# A nanobody against a ketosteroid isomerase-like protein

How does a binder hold a surface that is both oily and polar? This site, on a ketosteroid isomerase-like protein from Cyclobacteriaceae, is largely helical and mixes aromatic and aliphatic side chains with amides, hydroxyls and carboxylates. Covering the oily groups usually pays, but polar groups that lose their water need new partners.

Target sequence: MKNSIFLLLLLSIAGCATESRYTQQSAEIDSIKAAIGHYVNGDWDAYSANYADGATIFFNATEENPATVAETIAAQKLSIEPLSTYSFDRDKEDLEMVVTDEGETWVNYWGTWKGTLAATGEEFVIPVHLTYQFVDGKVVKAYGYWNNTAIQMALMELQEASEMAAMETSE

Starting nanobody: QVQLVESGGGLVQPRGSLRLSCAASGFFISNYIMSWYRQAPGKEREMVSTIKSSDGSTNYSDSVKGRFTISRDNAKNTVYLHMNSLKPEDTAVYYCNAFSMWDNPWGQGTQVTVSS

Every structure and every effect on binding here comes from a computed prediction, not a measurement. Numbering is sequential along each chain and follows no antibody scheme.

At the start, the binder's CDR3 sets M101 against target F59 and W146, and W102 against target W113, I151 and L155. Each variant is built from the running best and compared with it.

## Around target L78 and S79

Would a variant with N to L at position 31, K to N at position 52 and S to T at position 100 bind better or worse than the starting design?

Prediction: Better, and all three mutations carry forward. In CDR1, L31 rests against target P82, which the asparagine only brushed. In CDR2, N52 gives up the lysine's packing against target A74, while in CDR3, T100 gains a hydrogen bond to target S79. Either new contact could help, but their effects cannot be separated.

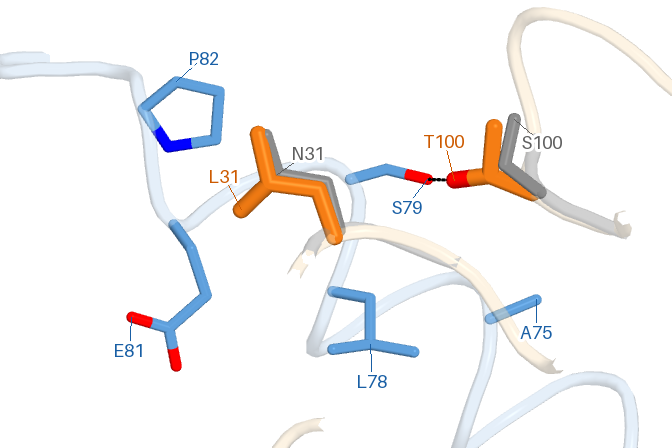
N to L at position 31 and S to T at position 100 near target S79 and P82, with old side chains gray, new ones orange and target residues blue. The close-ups each come from a single predicted structure, whose polar contacts are dashed; the text follows the consensus of the predictions, so the two can differ.

Is T to V at position 100 harmful or helpful to the complex?

Prediction: Very harmful, so threonine stays. The binder can no longer be placed reliably. Valine has nearly the shape of threonine but carries a methyl in place of the hydroxyl that bonded to target S79, which suggests that the hydroxyl matters.

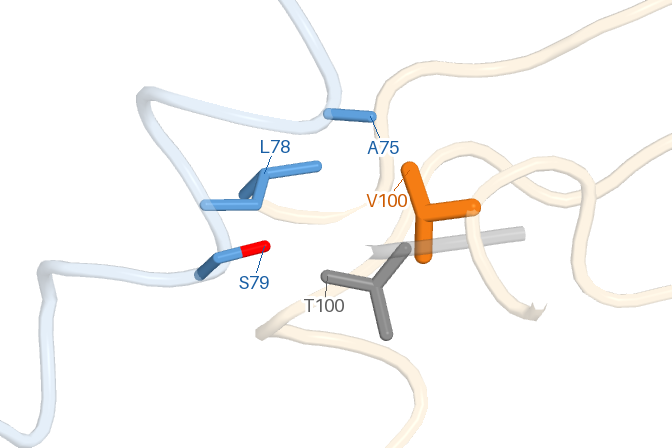
T to V at position 100, laid onto the earlier pose beside target A75, L78 and S79.

Would F to Y at position 27, I to P at position 33 and T to D at position 100 strengthen the binder's grip?

Prediction: No, they weaken it greatly and are dropped. Binder F27 grazed target Q159, I33 lay against target A74, A75 and L78, and T100 bonded to target S79. With no dependable structure for the variant, we can only infer that proline strains the backbone or that aspartate buries a charge.

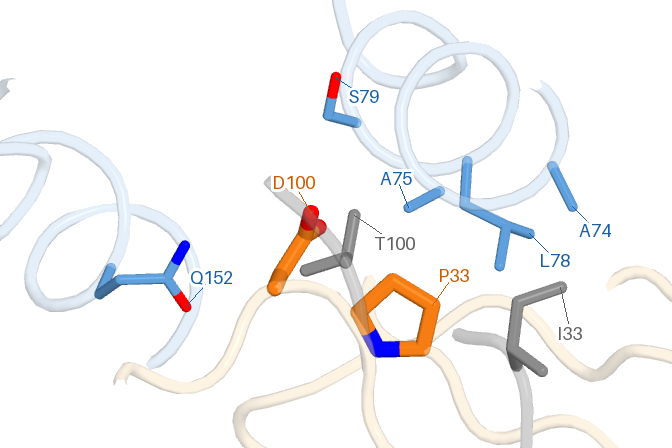
T to D at position 100 and I to P at position 33, with target A74, A75, L78 and S79.

Do N to E at position 52 and D to G at position 103 make a better or a worse binder?

Prediction: A far worse binder, with no trustworthy placement, and neither mutation is kept. Binder N52 lightly touched target A74 and L78, a nonpolar patch that may suit a carboxylate poorly. In CDR3, glycine removes the side chain that hydrogen-bonded to target Q152. This variant alone cannot assign the blame.

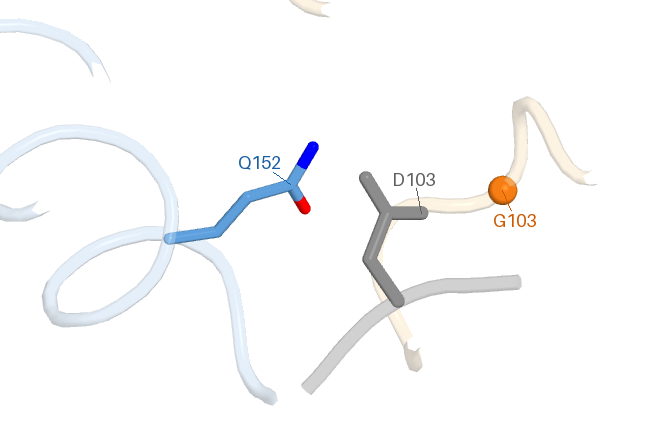
D to G at position 103, laid onto the earlier pose beside target Q152.

## CDR2 and the target stretch from E71 to E81

Would the variant with I to L at position 33 and S to K at position 54 bind better or worse than the running best?

Prediction: Better, and it becomes the running best. Binder S54 sat against target L78, whereas K54 reaches target E81 and forms a salt bridge. Binder L33 keeps the isoleucine's contact with target A74 but shifts from A75 and L78 toward E71. Elsewhere, binder N52 settles against target L78 and binder W106 against target N65, while binder L31 loosens from target P82. The charge pair is a plausible contributor, though it is not tested alone.

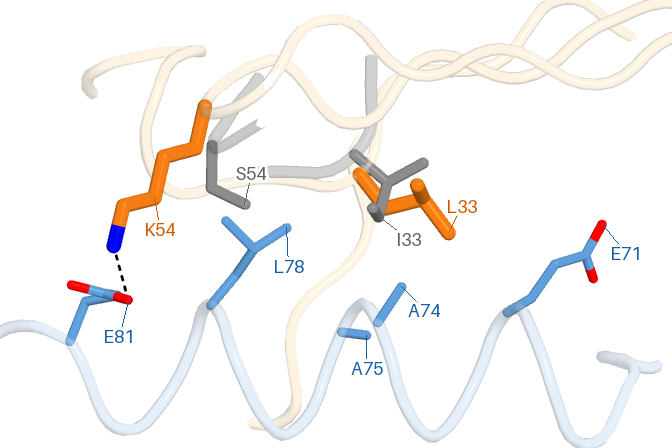
I to L at position 33 and S to K at position 54, with target E71, A74, L78 and E81.

Does N to M at position 52 harm or help the complex?

Prediction: It harms it severely, and asparagine remains. Methionine might seem a natural partner for target L78, where the asparagine rests, yet no convincing complex emerges. The contacts do not explain this, and length alone is a poor answer because the starting design accommodates lysine here.

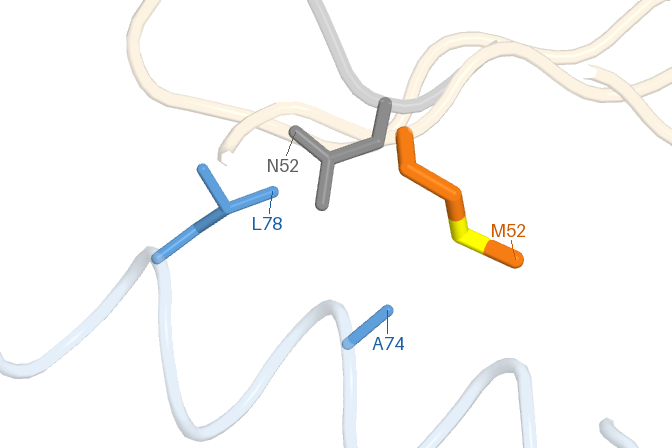
N to M at position 52, laid onto the earlier pose beside target A74 and L78.

## CDR3 and the helix around target Q152

Would D to L at position 103 tighten the binder's hold?

Prediction: No, binding stays roughly where it was, and the mutation is not adopted. Leucine still leans on target Q152 but loses the aspartate's hydrogen bond, while the backbone of binder W102 picks up a bond to that glutamine. The carboxylate therefore looks dispensable.

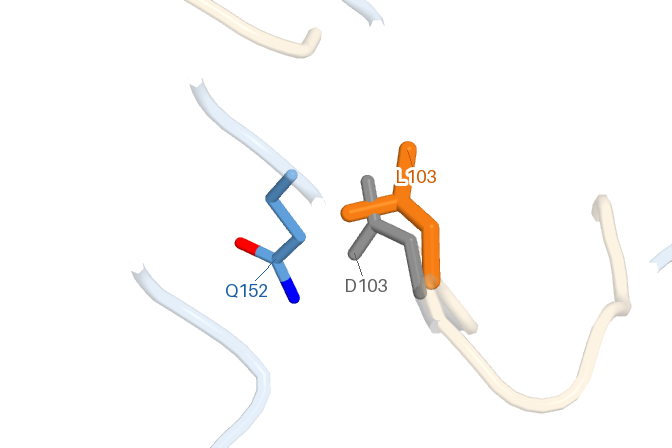
D to L at position 103 beside target Q152.

Can you judge whether W to Y at position 102 and D to T at position 103 give a better or a worse binder?

Prediction: A much worse binder, with no reliable bound arrangement, so the running best stands. Binder W102 nestled among target S79, W113, I151 and L155 and hydrogen-bonded to the backbone of S79, while binder D103 bonded to target Q152. Tyrosine is smaller than tryptophan and puts its donor elsewhere. Since position 103 tolerates leucine, losing the indole is the likelier cause.

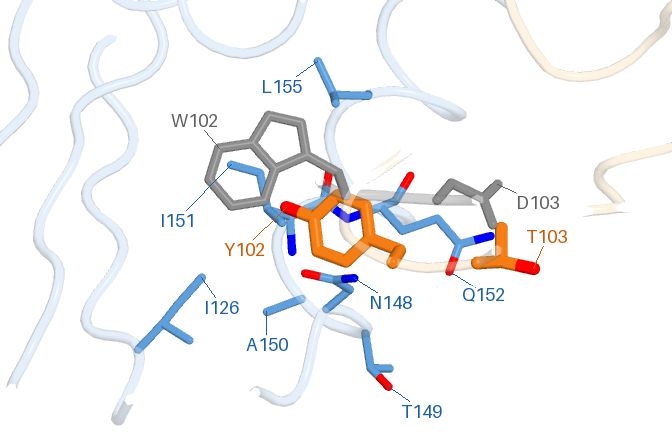
W to Y at position 102 and D to T at position 103, laid onto the earlier pose near target N148, I151, Q152 and L155.

## CDR1 and its neighbouring loops

Would F to H at position 28, S to G at position 30 and Y to D at position 32 leave binding better or worse?

Prediction: Far worse, and all are discarded. Binder F28 lay along target Q159 and S162, while binder S30 and Y32 only skimmed target L78. The variant's placement is uncertain. A more polar ring, a looser backbone and a new charge could each unsettle CDR1.

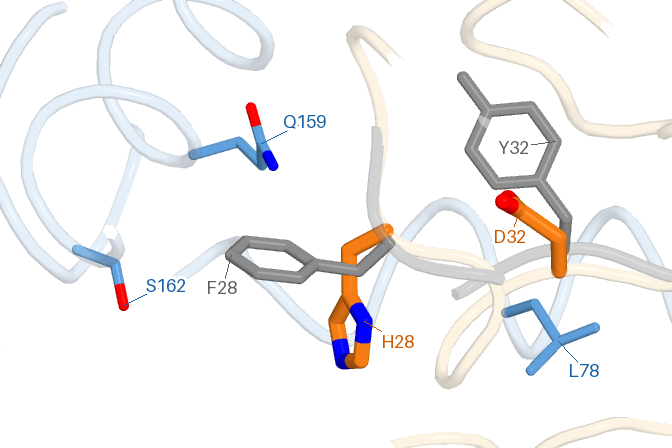
F to H at position 28 and Y to D at position 32, laid onto the earlier pose near target L78, Q159 and S162.

Is G to Y at position 26 helpful or harmful?

Prediction: Harmful, so glycine stays. Both residues make only glancing contact with target M156 and Q159, so the contacts offer no clear reason. Glycine may allow a backbone shape at the start of CDR1 that tyrosine adopts less easily.

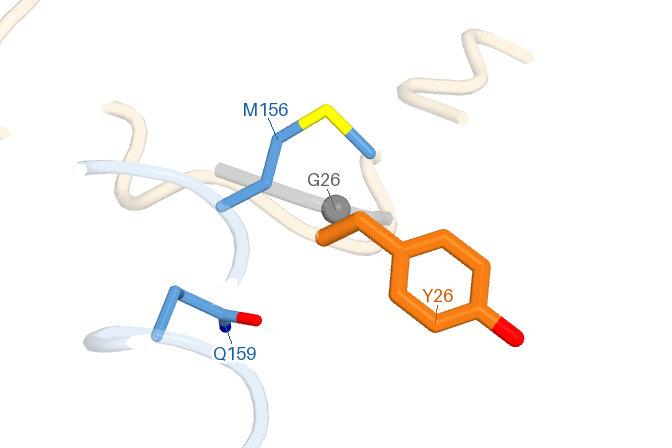
G to Y at position 26 beside target M156 and Q159.

Would T to S at position 100 strengthen the grip?

Prediction: Yes, and the serine is carried forward. In this comparison, both CDR3 residues sit lightly against target A75 and S79. The differences lie elsewhere: binder L31 closes onto target E81 and P82, binder L33 onto target L78, and binder W106 leaves target N65. Shedding a methyl while keeping the hydroxyl may let the loops seat better. The reversal also suggests that threonine was a passenger in the first variant.

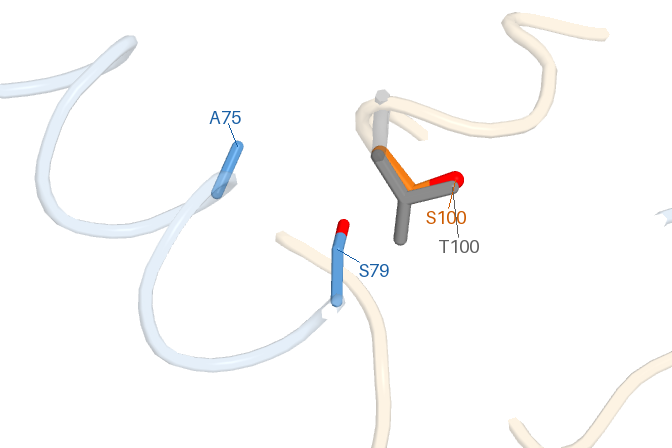
T to S at position 100 beside target A75 and S79.

Do G to Y at position 26 and F to D at position 27 turn this into a better or a worse binder?

Prediction: A far worse binder, which is set aside. Position 26 loses its backbone hydrogen bond to target Q159, binder Q1 loses its own to target E160, and binder F28 slips off target L158 and S162. New contact between binder W106 and target N65 does not compensate. Position 27 hardly meets target Q159 either way, so its phenylalanine may support the loop from within.

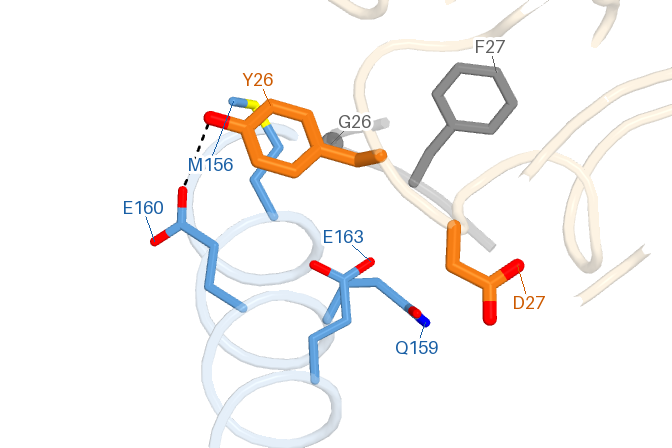
G to Y at position 26 and F to D at position 27, with target M156, Q159, E160 and E163.

Would a variant with L to Q at position 33, N to V at position 52 and F to Y at position 99 bind better or worse than the running best?

Prediction: Much worse, and nothing is retained. Binder Q33 trades packing against target E71, A74 and L78 for a hydrogen bond to the backbone of E71. Binder V52 scarcely reaches target L78, and Y99 in CDR3 keeps target A75 but loses A67 and E71. Binder M101 and W102 also lose their hydrogen bonds to target S79, suggesting that poorer packing along this helix disturbs CDR3.

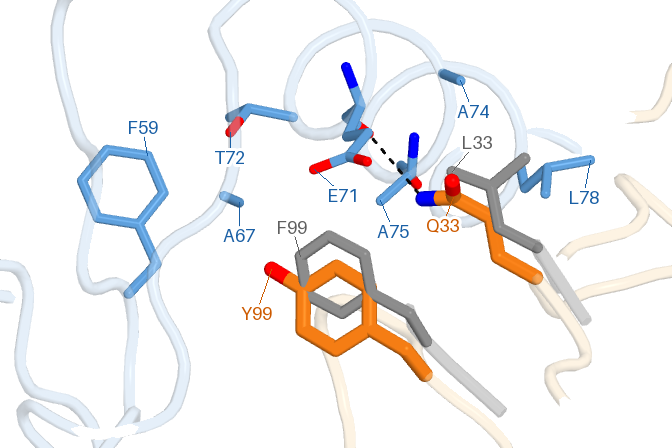
L to Q at position 33 and F to Y at position 99, with target A67, E71, A74, A75 and L78.

## The loops facing target P82 and Q152

Are L to F at position 31 and D to G at position 103 harmful or helpful?

Prediction: Helpful, and both join the running best. Binder F31 covers target E81 and P82 as leucine did, now with an aromatic face, which often suits proline. Binder G103 gives up the hydrogen bond to target Q152, but V2 in the binder's framework now lies against that residue. Binder L33 and K54 ease away from target L78. Neither mutation can take sole credit, although glycine's acceptance here points to glutamate at position 52 as the likelier problem in their earlier pairing.

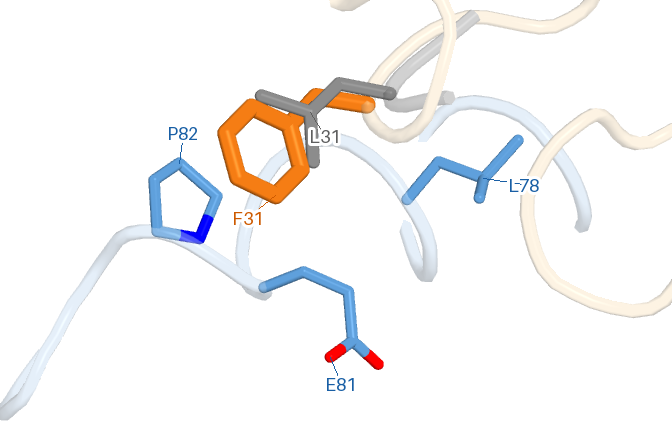
L to F at position 31 beside target L78, E81 and P82.

Would W to R at position 102 give a firmer grip?

Prediction: No, a drastically weaker one with no credible placement, so tryptophan stays. Arginine can donate hydrogen bonds, as the indole does to the backbone of target S79. However, it would put a flexible, charged group among target W113, I151 and L155, which probably need a broad nonpolar ring.

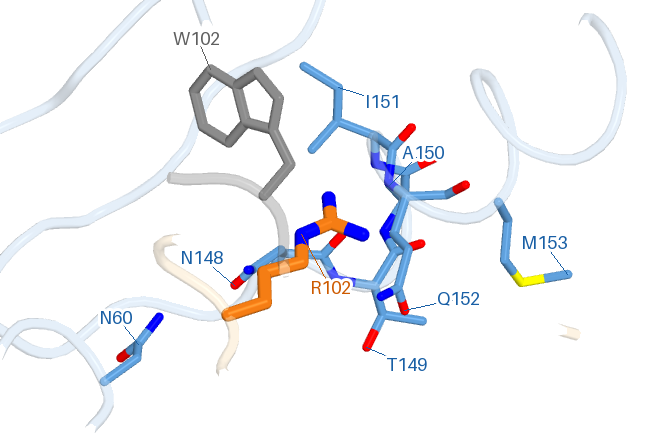
W to R at position 102, laid onto the earlier pose near target N148, I151 and Q152.

Would you expect F to Y at position 31 and Y to R at position 32 to make a better or a worse binder?

Prediction: Neither; it stays comparable, and the running best is unchanged. Binder Y31 keeps the ring's contact with target E81 and P82, while R32 grazes target L78, as tyrosine did, and also Q152. Binder F99 gains contact with target T72, and binder M101 loses a backbone bond to target N148. These small shifts may cancel.

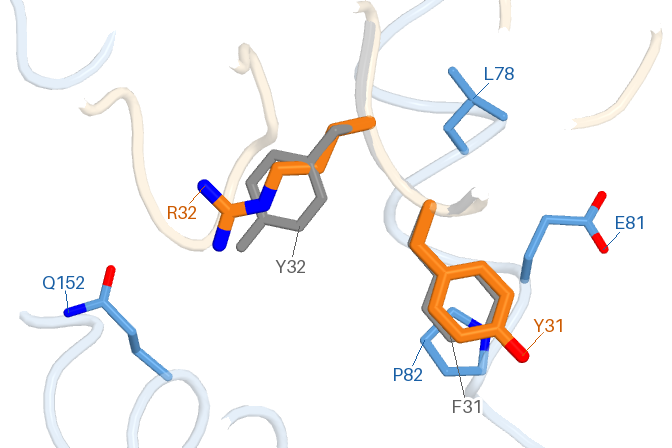
F to Y at position 31 and Y to R at position 32, with target L78, E81, P82 and Q152.

## The whole interface

The best design overall differs from the start by F31, L33, N52, K54 and G103. It is predicted to bind far better, and its interface is modelled with confidence.

Final sequence: QVQLVESGGGLVQPRGSLRLSCAASGFFISFYLMSWYRQAPGKEREMVSTINSKDGSTNYSDSVKGRFTISRDNAKNTVYLHMNSLKPEDTAVYYCNAFSMWGNPWGQGTQVTVSS

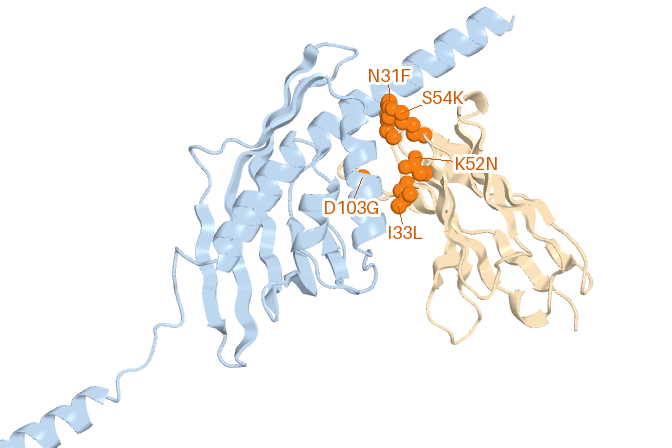
The whole final complex, with the target pale blue, the binder pale orange and side chains that differ from the start as orange spheres.

What, then, does this target want? The predictions favor a CDR3 that combines nonpolar bulk with hydrogen bonds. Binder W102 lies against target W113, I151 and L155 while bonding to S79 and N148. Binder M101, never varied, meets target F59 and W146. Position 100 does best with a small hydroxyl side chain, whereas position 103 needs no charge.

Around that core, the favored binder has an aromatic ring at position 31 against target P82, leucine at 33 and phenylalanine at 99 near target A74 and A75, asparagine at 52 against target L78, and lysine at 54 paired with target E81. It also keeps its own G26, F27 and F28. Several of these preferences rest on combined mutations.

The predictions argue against replacing binder W102, removing the hydroxyl at position 100, adding bulk at position 26, or putting methionine, and probably glutamate, at position 52.